# Reading the interface between a minibinder and Mini-ribonuclease 3

Target, Mini-ribonuclease 3 from Bacillales (possibly a single domain of it): MERVSKVIDPVISPVVPTDVPINMLSPVVLAYVGDAVFEIYIRQRLVAGFNRKPHELHRAATGYVSAAAQAKLLERWVPLLSEEEADIVRRGRNTKSGQPPKNADPADYRHATALECLVGHLYYHGQKERLEQLMDLAFVTNKQD

Starting design, a minibinder of 78 residues: SNMFSRRTFLALMRQFLKRVKREHPGYARKADEILRFVEANPDYREMNEEFLEFLFSGDGNPKAFVDAFYDRFVKAAQ

Predicted structure:
Amino acid sequence: MERVSKVIDPVISPVVPTDVPINMLSPVVLAYVGDAVFEIYIRQRLVAGFNRKPHELHRAATGYVSAAAQAKLLERWVPLLSEEEADIVRRGRNTKSGQPPKNADPADYRHATALECLVGHLYYHGQKERLEQLMDLAFVTNKQD
Amino acid sequence: SNMFSRRTFLALMRQFLKRVKREHPGYARKADEILRFVEANPDYREMNEEFLEFLFSGDGNPKAFVDAFYDRFVKAAQ
Repeated sequence: MERVSKVIDPVISPVVPTDVPINMLSPVVLAYVGDAVFEIYIRQRLVAGFNRKPHELHRAATGYVSAAAQAKLLERWVPLLSEEEADIVRRGRNTKSGQPPKNADPADYRHATALECLVGHLYYHGQKERLEQLMDLAFVTNKQD
Repeated sequence: SNMFSRRTFLALMRQFLKRVKREHPGYARKADEILRFVEANPDYREMNEEFLEFLFSGDGNPKAFVDAFYDRFVKAAQ
């Protein structure tokens, strides 16, 4: 039996609003959902990759979901984005979603929100393979990192 | 892992080159030649590594990357 190149779907299908079209969801709402989607992708990949104790899993996940880590990941995504995706990122970066934590870099927080906005967008529009392709950059390392 | 699967590499390179062609129309022929070469070449490890280095560098100069990639892989194979 050969099962090659199938997209692994780490998240459930979206539960869509009945009173608003998906393309009308605000950047704040997209980032709200995208935060959870990003984290479940990270957590599942960490569990799947190596047998770890719970505190090690928590610490490893923190290194991916921080605003600084997400800002760096978004930076790597930028040259890969379509026009539509770049527009979603710009709208997420320009959104007033709240004040960043006192010790967080405001630019990192805005970029993290933009990344989460794109993740939420891809999730709601069922673009699972595209989302997985972009998420792969979080787990592909080089010697300098 | 330290490199993309071939499927992911091709998908990401294709999207990158599409953006390069849109933003830098004078690079359209070179971008098309790169894509054709990458799709035809099953041994993609060095190309994958070069692309990853670009993505991780943070300098974000797509024209310089395209020129260097073309010279290293496509032109050298001619």

The site spans two helical stretches of the target and the loops that follow them. One region runs from E75 to E83, the other from E129 to K143. Together they offer a nonpolar patch made of P79, L80, L137 and V140, bordered by charged and polar side chains. The binder meets this surface with its N-terminal loop, helix 1 and helix 3.

All structures and changes in binding described here come from a computational model that judges predicted interfaces, and none is measured. Each candidate makes one edit to the running best, which at first is the starting design.

## Helix 1 and the N-terminus

Problem 1. F16Y adds a hydroxyl to an aromatic ring in binder helix 1. How does the candidate fare?

Solution. It underperforms the starting design in silico. Binder F16 rests against target P79, a favorable pairing of an aromatic face with a proline ring. With tyrosine, the model cannot place the binder reliably. The hydroxyl may be costly to bury here, though no dependable structure is available to show it.

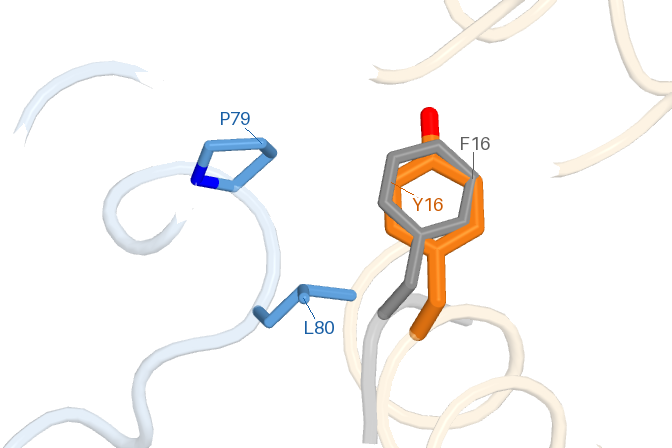
F16Y near target P79 and L80, with the old side chain in gray, the new one in orange and target residues in blue. Throughout, dashed lines are the polar contacts of just the one model drawn; the text counts only contacts that most of the models share.

Problem 2. What happens when S1Y puts a large aromatic residue at the binder's N-terminus?

Solution. The candidate is about as likely to bind as the starting design, by the model. Binder S1 forms a backbone-to-backbone hydrogen bond with target T141, whereas tyrosine only grazes that residue. The ring apparently finds little to hold, and S1 stays.

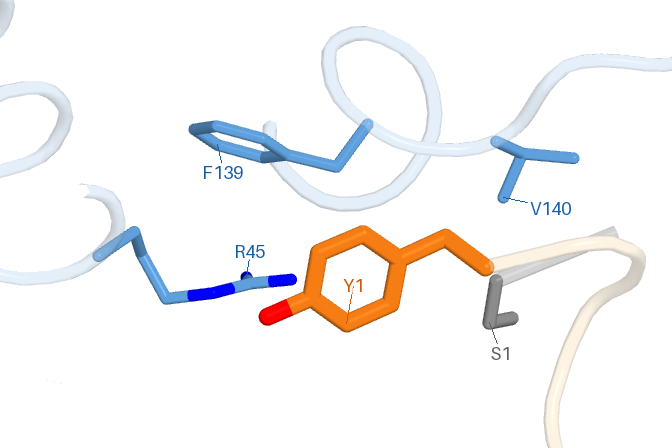
S1Y with target R45, F139 and V140.

Problem 3. L12A trims a leucine in binder helix 1 to a methyl group. What follows?

Solution. The candidate is expected to be a far weaker binder. Binder L12 lies against target L80 and Q133, bridging the two helical stretches of the site. The alanine variant has no trustworthy bound arrangement. Removing so much nonpolar bulk probably leaves a hole in the middle of the interface.

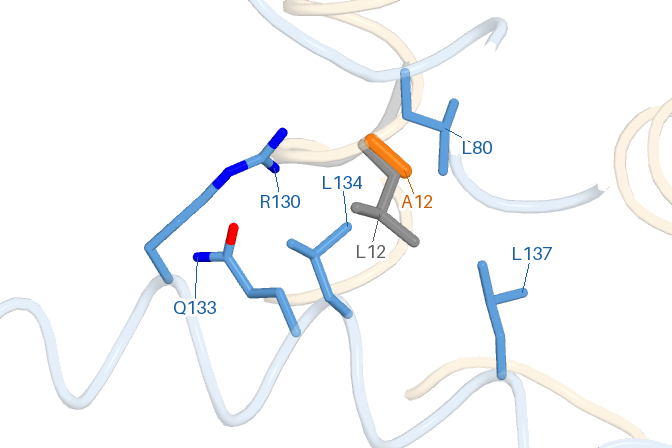
L12A among target L80, Q133, L134 and L137.

Problem 4. F16K exchanges the helix 1 phenylalanine for a flexible, positively charged chain. How does it compare?

Solution. By the model, it is much less likely to bind. The binder gives up the ring that covers target P79, and its position becomes uncertain. Lysine costs more than tyrosine does, which suggests that this spot prefers a nonpolar ring and tolerates charge even less than a hydroxyl. The starting design remains the running best.

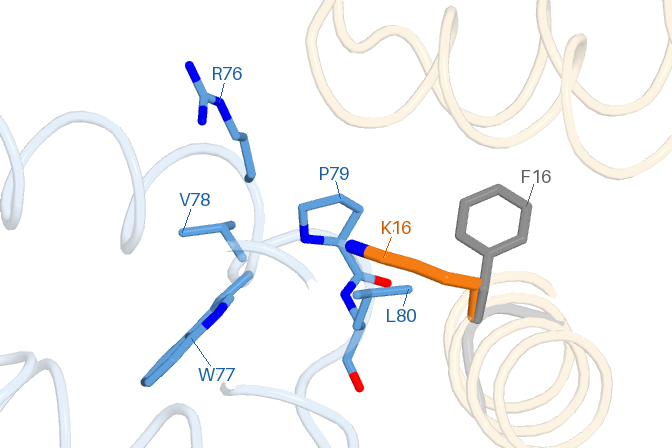
F16K, laid onto the earlier design's pose, near target V78, P79 and L80.

## Helix 3 and the loop beyond it

Problem 5. G60K gives a long side chain to a glycine position in the loop after binder helix 3. What is the effect?

Solution. The candidate outperforms the starting design in silico by a wide margin. Binder G60 has no lasting contact with the target. K60 hydrogen-bonds to the backbone of target E75 and lies along P79. Lysine plausibly suits the spot because its hydrocarbon stem can cover the proline while its amine reaches a backbone carbonyl. G60K is carried forward.

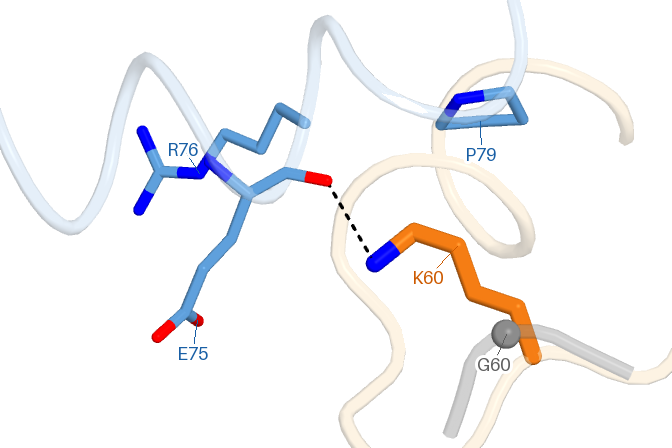
G60K beside target E75, R76 and P79.

Problem 6. Does F56R, which replaces a ring in binder helix 3 with arginine, help or hurt?

Solution. A weaker binder than the running best is expected. Binder F56 touches target R76, V140, T141 and N142. Arginine keeps the last two contacts but brings its positive charge close to target R76, so repulsion may be part of the cost. Binder F54 and K60 also lose their hold on target P79.

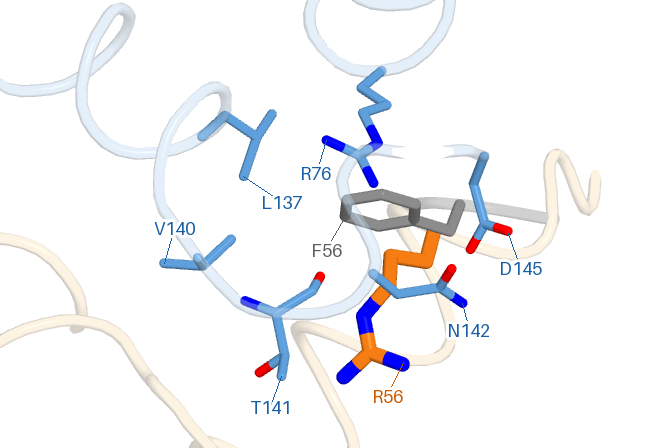
F56R with target R76, V140, T141 and N142.

Problem 7. F51D places a short acidic residue in binder helix 3. How does the model respond?

Solution. The candidate underperforms badly in silico. Binder F51 covers target L80, and with aspartate no convincing complex emerges. A carboxylate facing leucine would shed water without gaining a polar partner, which is a likely reason for the loss.

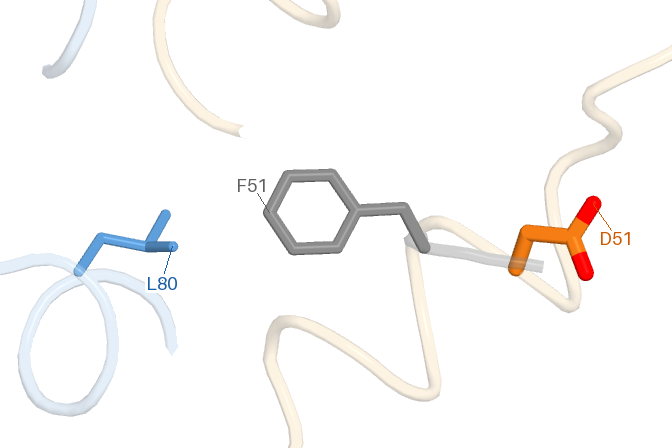
F51D opposite target L80.

Problem 8. F56L keeps this helix 3 position nonpolar but removes its ring. What is the outcome?

Solution. The model rates it far less likely to bind than the running best. Leucine still reaches target R76, V140 and T141, but not N142. Elsewhere, binder F4 separates from target V140, and binder T8 and A11 from target Q133. These distant losses suggest that the new shape shifts how the whole binder sits. Nonpolar character alone seems insufficient here.

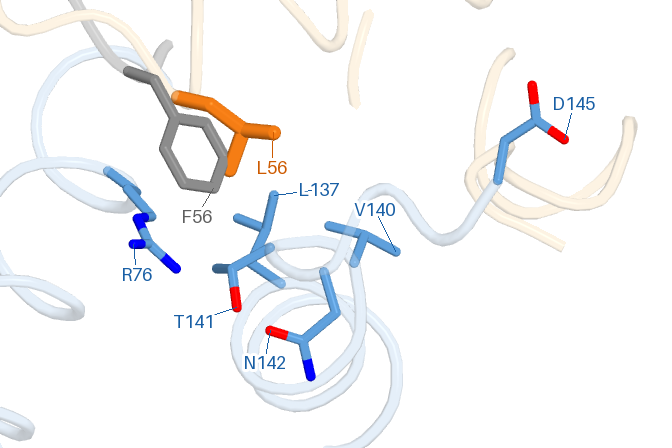
F56L with target R76, V140, T141 and N142.

Problem 9. E53S swaps a glutamate in binder helix 3 for a small, neutral serine. Does it matter?

Solution. It does: the candidate outperforms the running best in silico. Binder E53 only brushes target N142 and Q144, and serine only brushes N142, so the contacts do not explain the gain. A shorter side chain may simply fit more easily beside this target loop. E53S joins G60K in the running best.

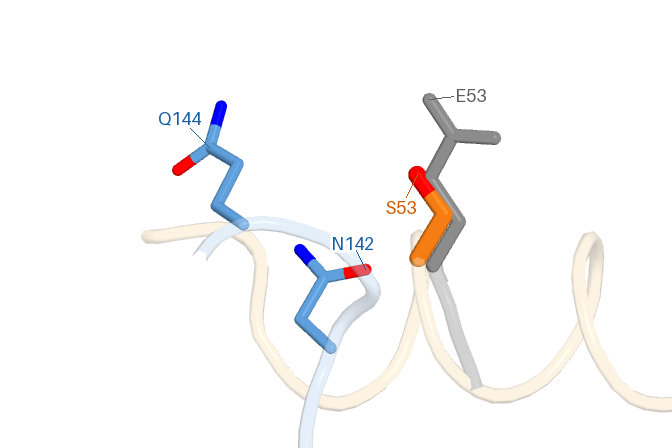
E53S near target N142 and Q144.

## The N-terminal loop and helix 1

Problem 10. F4W enlarges an aromatic residue in the binder's N-terminal loop. What does the extra bulk do?

Solution. It makes the candidate much less likely to bind, by the model. Binder F4 nestles against target D136, L137 and V140, while the tryptophan variant cannot be positioned with any certainty. The double ring is probably too large for the space among those residues.

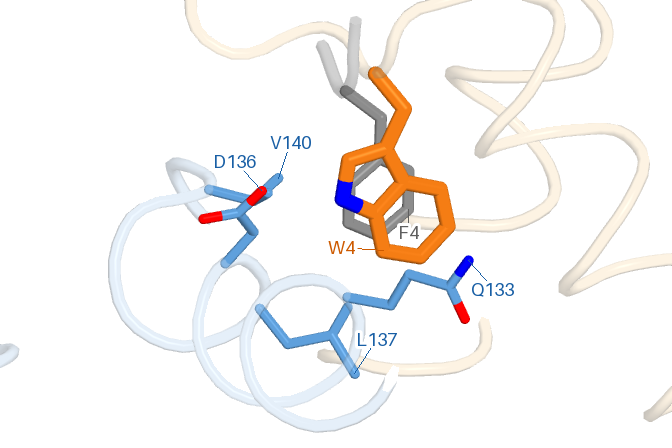
F4W against target Q133, D136, L137 and V140.

Problem 11. How does L12V, a shorter branched side chain in binder helix 1, compare with the running best?

Solution. It is expected to be a weaker binder. Valine keeps leucine's contact with target L80 but falls short of Q133. Binder T8 also stops pressing against target D136, and hydrogen bonds are lost from binder S1 to target T141 and from binder K60 to target E75. Taken with the larger loss for alanine, this suggests that position 12 needs leucine's reach.

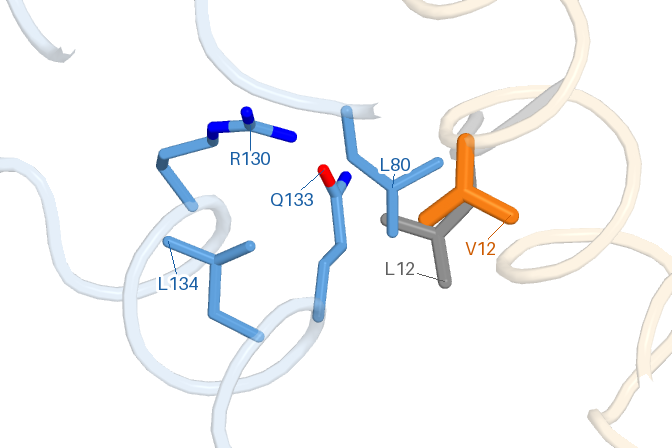
L12V between target L80 and Q133, with R130 and L134 also drawn.

Problem 12. R7L turns a charged residue in binder helix 1 into a nonpolar one. What results?

Solution. In silico, the candidate underperforms. Binder R7 forms a salt bridge with target E129, whereas leucine finds no consistent partner. The backbone hydrogen bonds between binder S1 and target T141 disappear too. The charge pair may help secure this end of the binder, and R7 is kept.

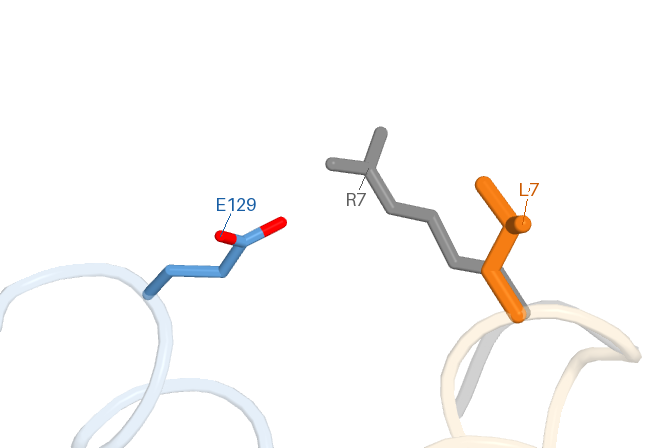
R7L with target E129.

## Around the rim of the site

Problem 13. S53W installs the largest side chain at this position in binder helix 3. How does it fare?

Solution. The candidate is less likely to bind than the running best, by the model. Serine skims target N142, and tryptophan, for all its size, merely skims N142 and Q144. The contacts give no clear cause, though the result fits a preference for short side chains here.

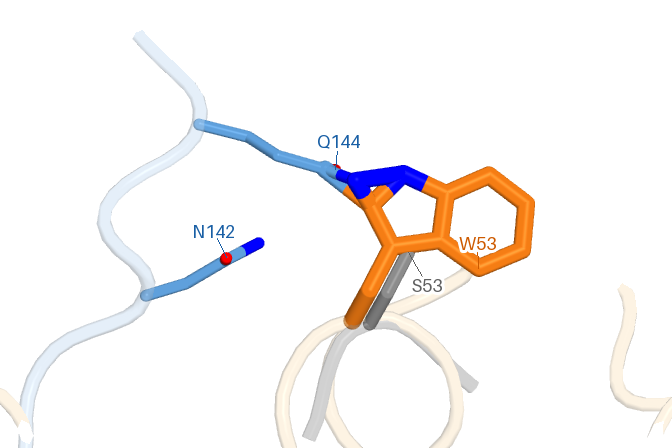
S53W near target N142 and Q144.

Problem 14. F4L replaces the ring in the binder's N-terminal loop with a branched aliphatic chain. What changes?

Solution. This candidate is expected to be a stronger binder. Leucine retains phenylalanine's contacts with target D136, L137 and V140, and binder L12 now reaches target L137 as well. A smaller residue may let helix 1 settle closer, a reading consistent with tryptophan's poor showing. F4L is carried forward with G60K and E53S.

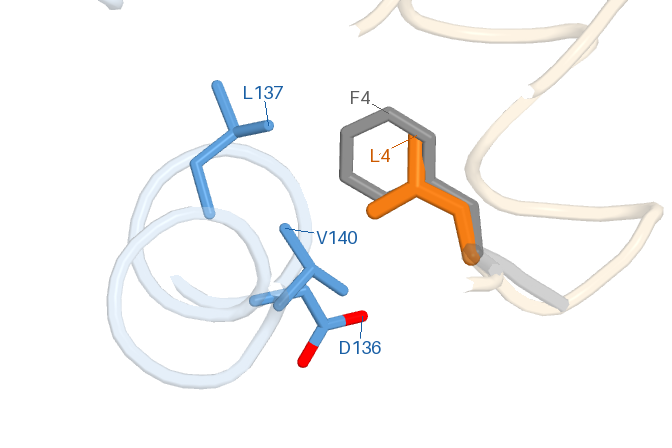
F4L against target D136, L137 and V140.

Problem 15. R22K trades one positive residue for another in binder helix 1. Does the model distinguish them?

Solution. Hardly: the candidate is about level with the running best in silico. Both side chains lie against target E83 and form a salt bridge with it, so either kind of positive group appears to serve. The running best keeps R22.

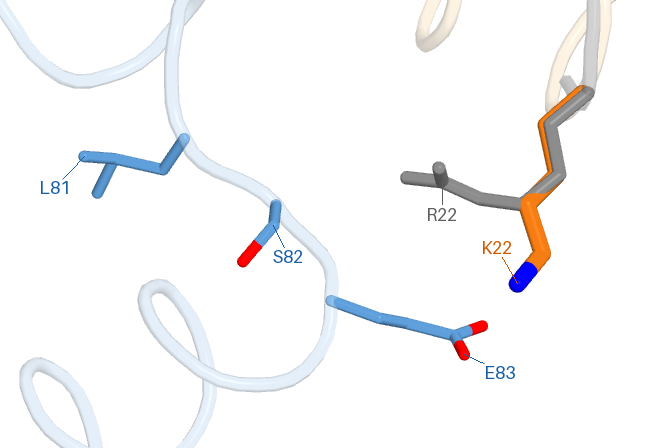
R22K beside target L81, S82 and E83.

Problem 16. What comes of F56D, which puts a small, negatively charged residue in place of the helix 3 ring?

Solution. Predicted binding is about unchanged. Aspartate replaces the ring's contacts with target R76, V140, T141 and N142 with a salt bridge to R76. Binder F16 gains contact with target L80, and binder L55 with target R76. Meanwhile, binder S1 and K60 lose hydrogen bonds to the backbones of target T141 and E75, respectively. The gains and losses seem to cancel, a compensation that neither arginine nor leucine provides. F56 stays.

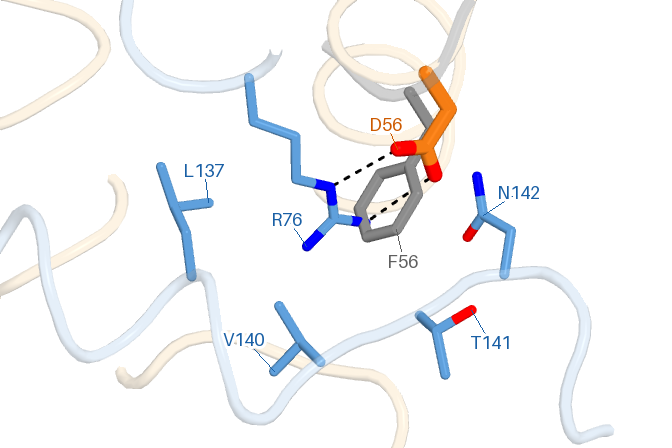
F56D with target R76, V140, T141 and N142.

Problem 17. E49D shortens an acidic side chain in binder helix 3 by one carbon. What is the consequence?

Solution. The model finds it roughly as likely to bind as the running best. Binder E49 both leans on target K143 and forms a salt bridge with it. Aspartate keeps only the salt bridge, which suggests that the additional contact contributes little. The edit is not adopted.

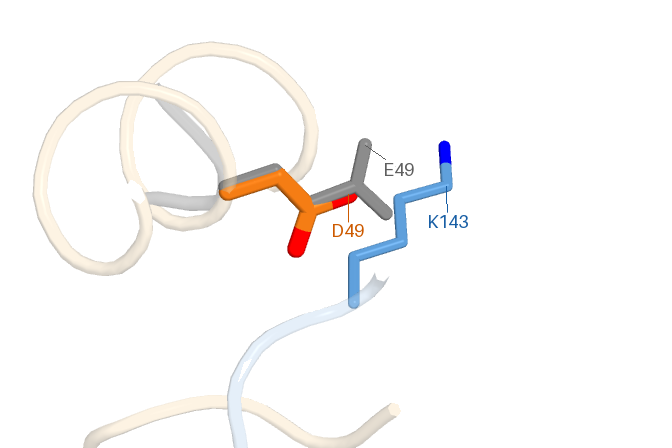
E49D with target K143.

Problem 18. S53D returns a negative charge to this helix 3 position, on a short side chain. How does it compare?

Solution. It performs about the same in silico. Like serine, aspartate makes only glancing contact with target N142, and it also brushes K143. Binder N2 gains a hydrogen bond to target T141 as binder S1 loses one. Since aspartate matches serine while glutamate and tryptophan trail it, size seems to matter more than charge. S53 remains.

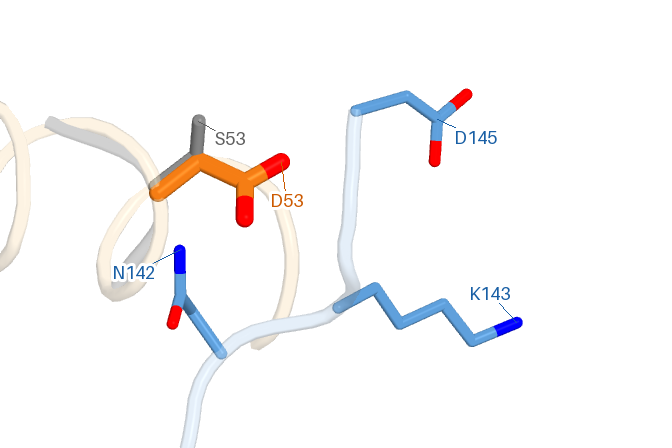
S53D near target N142, K143 and D145.

## The whole interface

The best design overall is F4L+E53S+G60K. It far outperforms the starting design in silico, and its interface is predicted with confidence.

Final sequence: SNMLSRRTFLALMRQFLKRVKREHPGYARKADEILRFVEANPDYREMNEEFLSFLFSGDKNPKAFVDAFYDRFVKAAQ

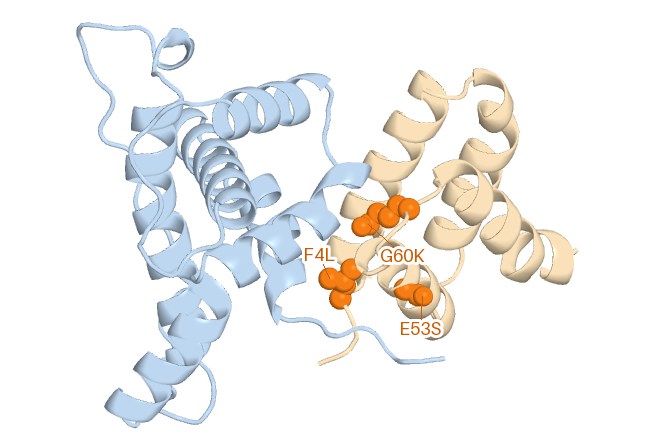
The final complex, with the target in pale blue, the binder in pale orange and the side chains of F4L+E53S+G60K as orange spheres.

The predictions favor a binder that covers the target's nonpolar patch with closely fitted nonpolar side chains. That means leucine at binder position 12, reaching target L80, Q133 and L137, and phenylalanines at 16 and 51, over target P79 and L80. At binder position 4, leucine does better than either ring tried. Binder L52, F54 and L55 complete the cover, though no candidate tests them.

Around the patch, the model favors lysine at binder position 60, against target P79 and the backbone of E75, and arginine at 7, paired with target E129. Either arginine or lysine at binder position 22 pairs with target E83, and either acid at 49 with target K143. Binder position 53 does best with a short side chain. Position 56 accepts phenylalanine for broad contact, or aspartate for a salt bridge to target R76.

The predictions disfavor shortening binder L12, adding a hydroxyl or positive charge at 16, placing an acid at 51 and trading R7 for leucine. They also weigh against tryptophan at 4, long or bulky residues at 53, and arginine or leucine at 56.